The target was the cell shape determination protein CcmA from Bacillaceae.

Target sequence: MLNKKKPQVDSVDTIIGADTVFEGKISSKTSLRVEGTLQGEVHLDGDLTVGTNGSVTHDVQARNVTLAGHISGNLTVSEKLHILSSGHFEGKARIGALVIEDGAVFDGESQMNKEKSPQKQSDETKEAQPKKQKA

Starting nanobody, numbered sequentially along the chain: QVQLQESGGGLVQPGGSLRLSCAASGSTSSIIIIGWYRQVPGKERELVATIASGGYTNFADSARGRFTISRGNAKNTVYLQMNNLKPEDTAVYYCWSLQRGRGVTSTWGQGTQVTVSS

The two are predicted to dock like this:
């Protein structure tokens, strides 16, 4: 039996390596890490991590997404989309919550689930503003 | 820096065909994926088809089986062949590329109108 080094803690069971191009549908109950090129459908119960050199194109559905590379197409994130400073999203997204780090790019349209649209950076002039509290 | 120029849009009858072309210029060797989005008025943009630098292609369900994407021998031109067109294919079609340099960036073309109507 090949016992492993770290049998606990890892929530990532599948990795698409940097020199790999995968086309097709991936369904998983756990998490996926993409360091290469994935074209197709990704349907996870768990979380998706896209590394700086990774890209996912077409359809993505996951619980949480951490994006340091590129996602293009349709993105459905039931909980949180976290776009790191090198991350880039294009297309349309349906998101529970959005966190965008300085330098990240969100180029496209998003729909937040009703109350979860804290576009916390809708106003870069944040310091100036928003007594907004209107009715 | 990459520039994209689309051509080939127009008016076509249902069941007809059109071939869109996208000419890329500039730092084209940095392109890792190039393809097409479309936007129907009043709706969100949707990805239609892509081709990776290694030649792998992918399609949205709405396009699979009817559209093909290919790269010309000059490598700077990408074609979207659209067959058996339907009224719901009416949209502005944008060429789109993803390139890698000091990071991953994307570029959009200006768009070309495709109208499927009798």
């Amino acid at each position: 039996m090949l016992n492993k080094k770290k049998p606990q803690v890892d929530s990532v069971d599948t990795i698409i390596g940097a020199d790999t191009v995968f086309e097709g549908k991936i369904s998983s109950k756990t998490s996926l890490r993409v360091e290469g090129t994935l074209q197709g459908e990704v349907h996870l119960d768990g979380d998706l991590t896209v590394g700086t050199n990774g890209s996912v194109t077409h359809d993505v559905q996951a619980r949480n997404v951490t994006l340091a590379g590129h996602i293009s197409g349709n993105l459905t994130v039931s909980e949180k989309l976290h776009i790191l400073s090198s991350g880039h999203f294009e297309g349309k997204a349906r998101i529970g919550a959005l966190v965008i780090e300085d330098g990240a790019v969100f180029d496209g349209e998003s729909q937040m689930n009703k109350e979860k649209s804290p576009q916390k950076q809708s106003d870069e002039t944040k310091e100036a503003q928003p007594k907004k509290q209107k009715a | 820096q990459v520039q994209l120029q689309e051509s080939g849009g127009g008016l076509v009858q249902p069941g007809g065909s059109l071939r869109l072309s996208c000419a890329a210029s500039g730092s084209t060797s940095s392109i890792i994926i190039i393809g097409w989005y479309r936007q129907v008025p009043g709706k969100e943009r949707e990805l239609v088809a892509t081709i990776a630098s290694g030649g792998y292609t992918n399609f949205a369900d709405s396009a699979r089986g009817r559209f093909t994407i290919s790269r010309g021998n000059a490598k700077n031109t990408v074609y979207l062949q659209m067959n058996n067109l339907k009224p719901e294919d009416t949209a502005v079609y944008y060429c789109w590329s993803l390139q890698r340099g000091r990071g991953v960036t994307s570029t959009w073309g200006q768009g070309t109108q495709v109208t499927v109507s009798s």

All structures and changes in binding described here came from a computational model, and none was measured.

Against the target, the mutant combining N58H in CDR2 with R100K in CDR3 was predicted to perform better than the starting design. Binder Asn58 had hydrogen-bonded to the backbone of target Gln39 and rested against target His58; the new histidine instead both bonded to and packed against that target histidine. Lys100 kept the arginine's hydrogen bond to the target Asn53 backbone and added packing there. These gains may have outweighed a lost backbone bond between binder Tyr56 and target Gln39. This mutant became the current lead.

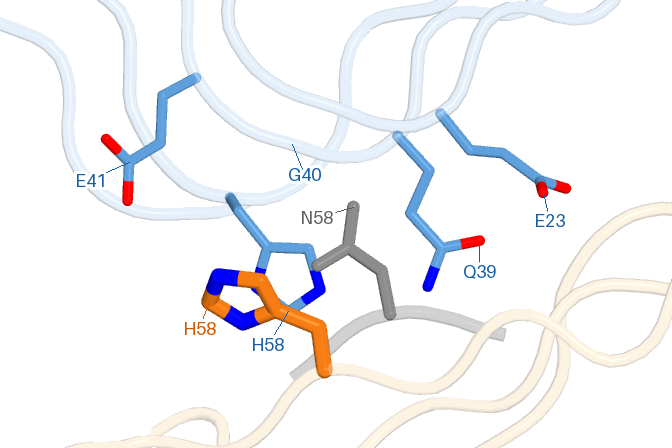
N58H near target Gln39 and His58, with the old side chain gray, the new one orange and target residues blue. These views use one predicted model apiece and draw its polar contacts as dashes; a bond that most other predictions lack is treated as absent in the text.

When V104I and S106H, both in CDR3, were modeled, the complex was greatly destabilized relative to the current lead. Val104 had packed against target Asn53 and His70, and Ser106 had hydrogen-bonded to target Glu90. Larger side chains may have crowded these sites, but the mutant could not be placed reliably, leaving its contacts unknown.

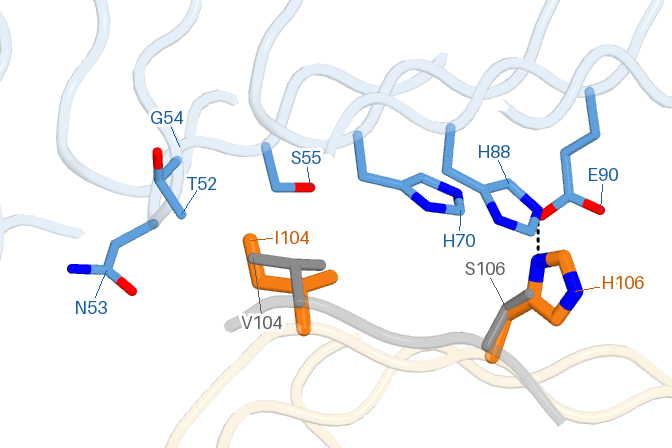
V104I and S106H near target Asn53, His70, His88 and Glu90.

After Y56L in CDR2 and S106E in CDR3, the binder was predicted to hold the target far more loosely. Leu56 retained the tyrosine's packing on target Glu23 and exchanged its packing on Gln39 for a backbone hydrogen bond. Glu106 lost the serine's bond and put a negative charge near target Glu90 and Asp107, making repulsion the likelier cause.

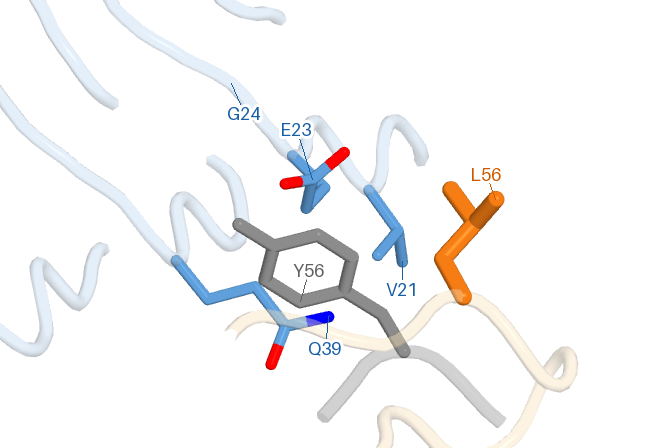
Y56L near target Val21, Glu23 and Gln39.

In the mutant carrying T50K and I51W, both in CDR2, the computed hold on the target was much weaker. Thr50 had hydrogen-bonded to target Gln39 and His58, whereas Ile51 had only grazed Gln39. No dependable binding orientation emerged. A long lysine might not have reproduced the threonine's short-range bonds, although the bulky tryptophan could also have been responsible.

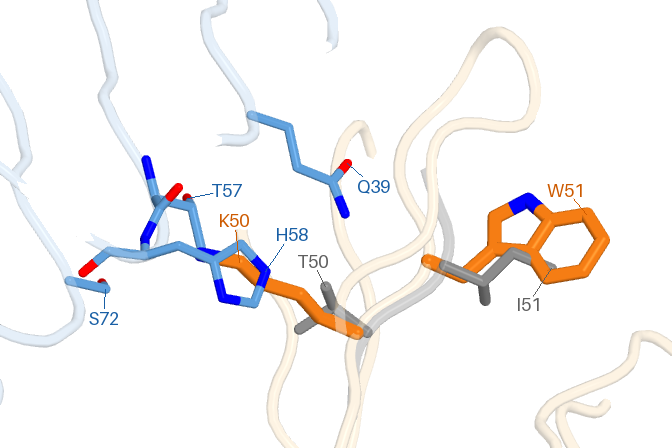
T50K and I51W, overlaid on the earlier design's pose, near target Gln39, Thr57 and His58.

The mutant with T50Y in CDR2 and G103L in CDR3 was dropped, as it was predicted to bind far worse. Tyrosine retained a hydroxyl but carried it much farther from the backbone than Thr50 had. Gly103, at the fringe of target Thr52 and Asn53, may have given its loop needed flexibility. With the mutant's position uncertain, both explanations remained tentative.

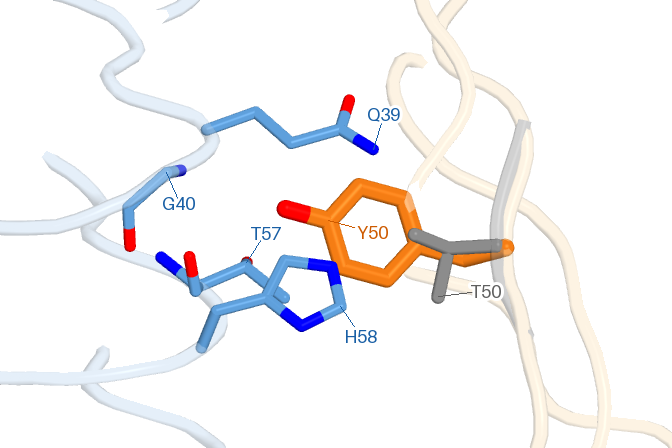
T50Y, overlaid on the earlier design's pose, near target Gln39 and His58.

Following A52L in CDR2 and L98Y in CDR3, the binder was expected to bind much less tightly. Ala52 had lain just within reach of target Glu23 and Gln39, and Leu98 had packed against target His70. Both substitutions added bulk, possibly too much, but the model found no convincing arrangement from which to judge.

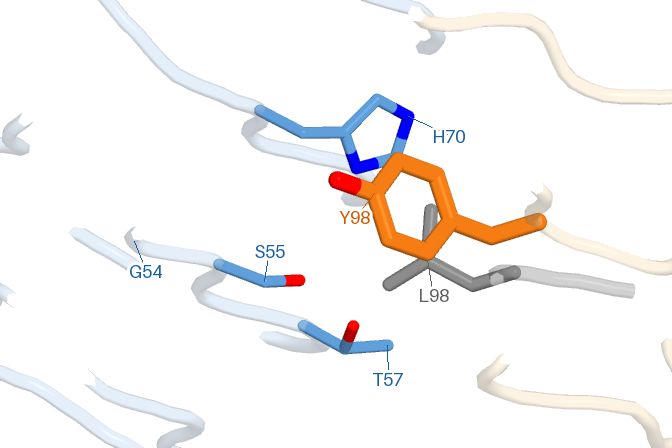
L98Y near target Ser55, Thr57 and His70.

Against the target, the mutant pairing I33R in CDR1 with H58N in CDR2 was predicted to perform far worse than the current lead. It replaced Ile33, which had packed on target Gln39, with a long, charged residue, and removed the histidine that had engaged target His58. Its placement was doubtful. Since asparagine had supported an interface in the starting design, arginine was the stronger suspect.

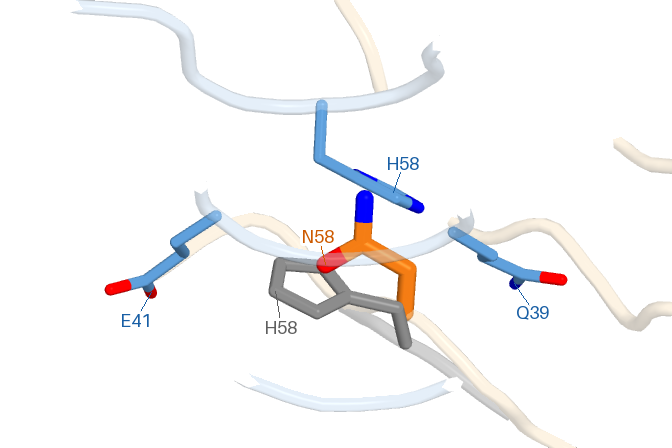
H58N, overlaid on the earlier design's pose, near target Gln39, Glu41 and His58.

When T50N in CDR2 and K100N in CDR3 were modeled, the complex was strongly destabilized, and its geometry was unresolved. Asparagine could form hydrogen bonds in principle, but it lacked the branched shape of Thr50 beside target Gln39 and His58, and may have been too short to reach target Asn53 as Lys100 had.

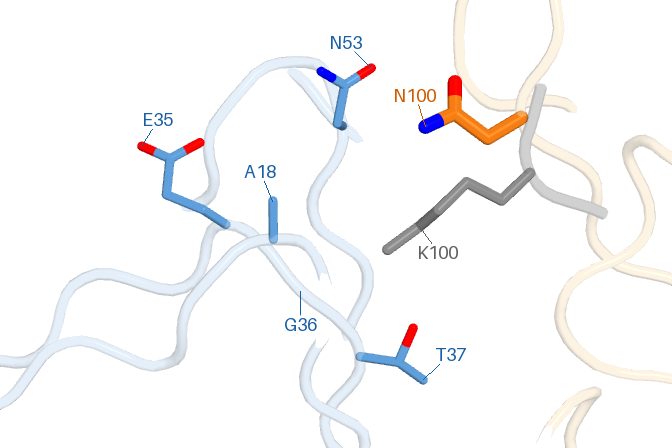
K100N near target Ala18, Glu35 and Asn53.

After A52F in CDR2 and L98S in CDR3, the predicted hold was far looser, with no trustworthy structure of the complex. Phenylalanine put a large ring where alanine had skirted target Glu23 and Gln39, while serine removed most of the hydrocarbon that had met target His70. Either crowding or lost packing could have accounted for the result.

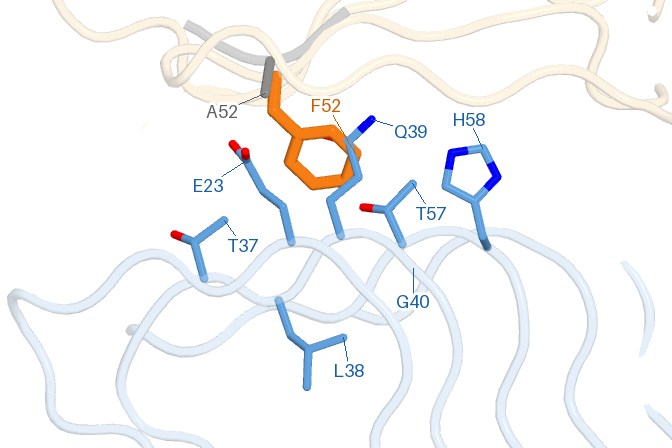
A52F, overlaid on the earlier design's pose, near target Glu23, Thr37 and Gln39.

In the mutant with W96S and S106L, both in CDR3, the modeled hold was much weaker. Trp96 had covered target Thr57 and Ser72, and both it and Ser106 had hydrogen-bonded to target Glu90. Although the new contacts could not be established, the substitutions removed a broad ring and both original donors, plausibly undermining the attachment around Glu90.

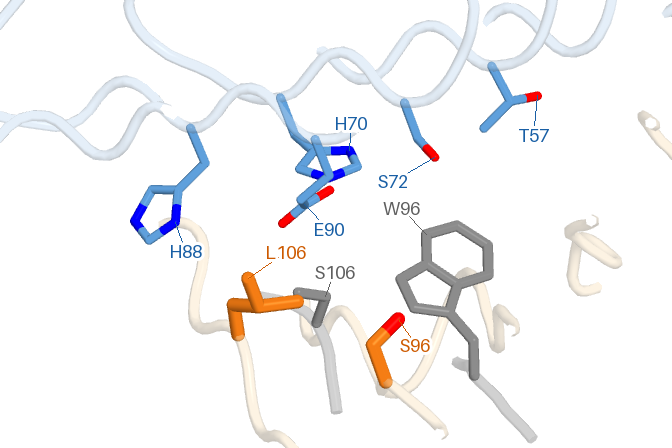
W96S and S106L near target Thr57, Ser72 and Glu90.

The mutant with Y56K in CDR2 and R102K in CDR3 was kept as the current lead, as it was predicted to bind far better. Lys56 still packed on target Glu23 and traded the tyrosine's packing on Gln39 for a backbone hydrogen bond, while binder His58 gained packing on target Gln39 and Gly40. Lys102, like the arginine, only brushed target Asn53. Leu56 had made the same contacts as Lys56, so a positive charge near acidic Glu23 may have helped, though no salt bridge appeared and neither substitution was tested alone.

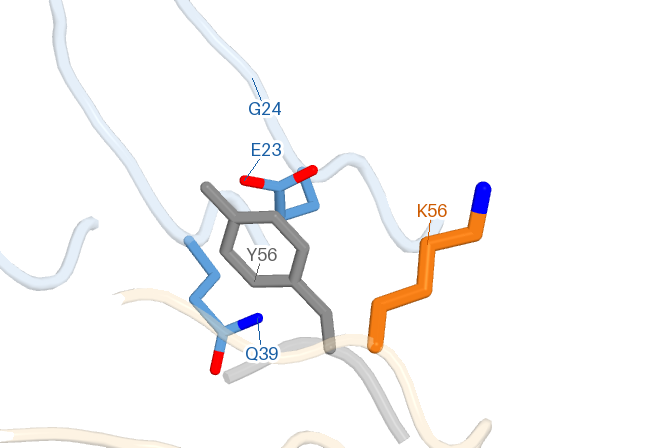
Y56K near target Glu23, Gly24 and Gln39.

Following I33F in CDR1 and L98F in CDR3, the binder was expected to bind far less tightly than the current lead. Ile33 had fitted against target Thr37 and Gln39, and Leu98 against His70. Phenylalanine preserved their hydrophobicity, so shape or size was a plausible problem, although the mutant had no reliable fit to inspect.

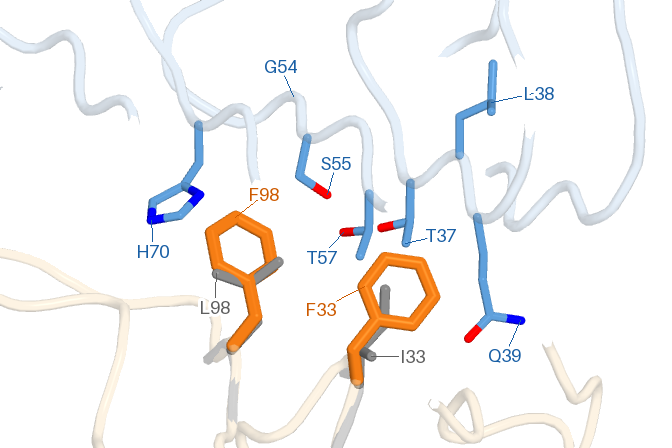
I33F and L98F, overlaid on the earlier design's pose, near target Thr37, Gln39 and His70.

Against the target, the mutant carrying T50L and F59S, both in CDR2, was predicted to perform much worse, and its orientation remained uncertain. Leucine lacked the hydroxyl with which Thr50 could bond to target Gln39 and His58. Phe59 had made only marginal contact with target His58, suggesting that the threonine was the greater loss.

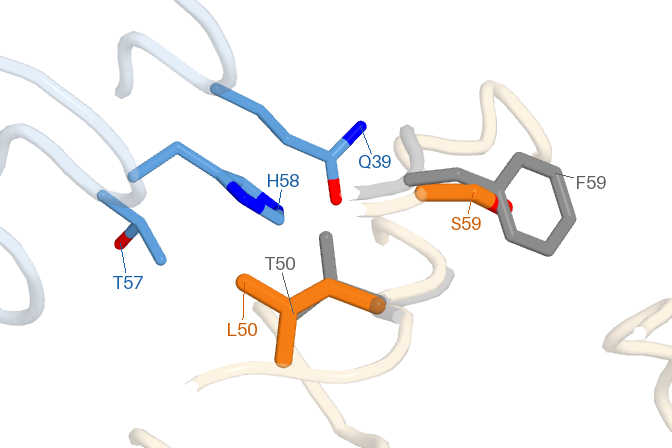
T50L and F59S, overlaid on the earlier design's pose, near target Gln39, Thr57 and His58.

When A52T and F59S, both in CDR2, were modeled, the complex was stabilized. Binder Thr52 packed against target Val21 and Gln39, which alanine had scarcely reached. Ser59 remained peripheral, and Thr50 lost its packing on target His58 but kept its hydrogen bonds. Threonine may have filled a small space that could not accommodate leucine or phenylalanine. The tolerance of F59S here also implicated T50L in the preceding result. This mutant became the current lead.

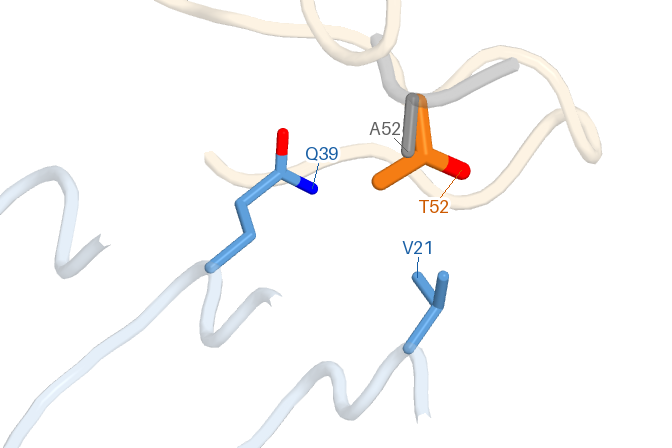
A52T near target Val21 and Gln39.

After H58N in CDR2 and K100R in CDR3 restored two starting residues, the binder was predicted to hold the target far more loosely than the current lead. Asn58 still hydrogen-bonded to target Glu23 and His58 but lost the histidine's packing on Gly40 and Glu41. Arg100 hardly contacted target Ala18 and Asn53, whose backbones Lys100 had bonded to. Both losses probably mattered, though their shares could not be separated.

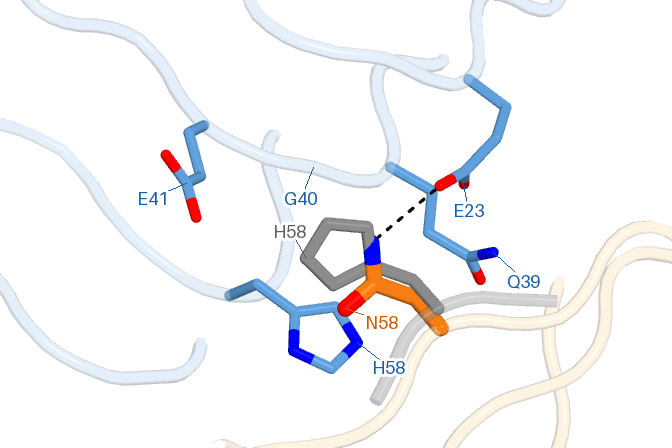
H58N near target Glu23, Gln39, Gly40, Glu41 and His58.

The best design therefore carried A52T, Y56K, N58H, F59S, R100K and R102K. It had a confidently modeled interface and was predicted to bind far better than the starting nanobody.

Best design: QVQLQESGGGLVQPGGSLRLSCAASGSTSSIIIIGWYRQVPGKERELVATITSGGKTHSADSARGRFTISRGNAKNTVYLQMNNLKPEDTAVYYCWSLQKGKGVTSTWGQGTQVTVSS

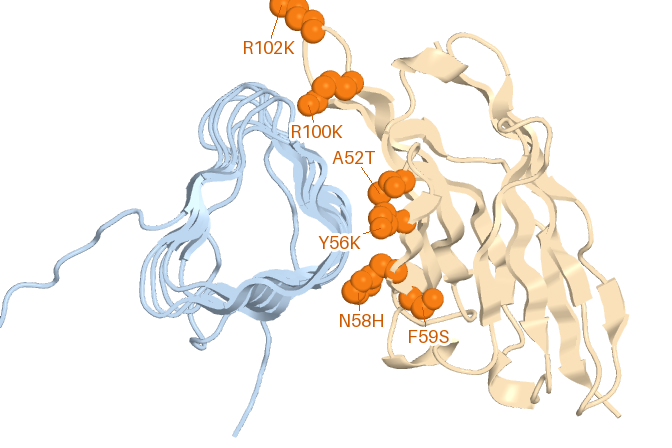
The whole final complex, with the target pale blue, the binder pale orange and side chains differing from the start as orange spheres.

The predictions favored a binder that gripped the target's strands in two main places. Around target Val21, Glu23, Gln39 and His58, they favored aliphatic Ile33, small hydroxyl-bearing Thr50 and Thr52, positively charged Lys56 and a histidine ring at binder position 58. Around target His70 and Glu90, they favored aliphatic Leu98 and Val104, with Trp96, Ser106 and framework Trp108 donating hydrogen bonds to the glutamate. Lys100 added reach to the loop backbone at target Ala18 and Asn53. In the framework, which was never varied, Tyr37 bonded to the target Gly73 backbone and Arg45 formed a salt bridge with target Asp107.

The predictions disfavored mutants that replaced Thr50, Leu98 or Ser106, enlarged position 33, put a large side chain at 52, or brought negative charge near target Glu90 and Asp107. Because every substitution was tested in a pair, these preferences remained inferences about the individual positions.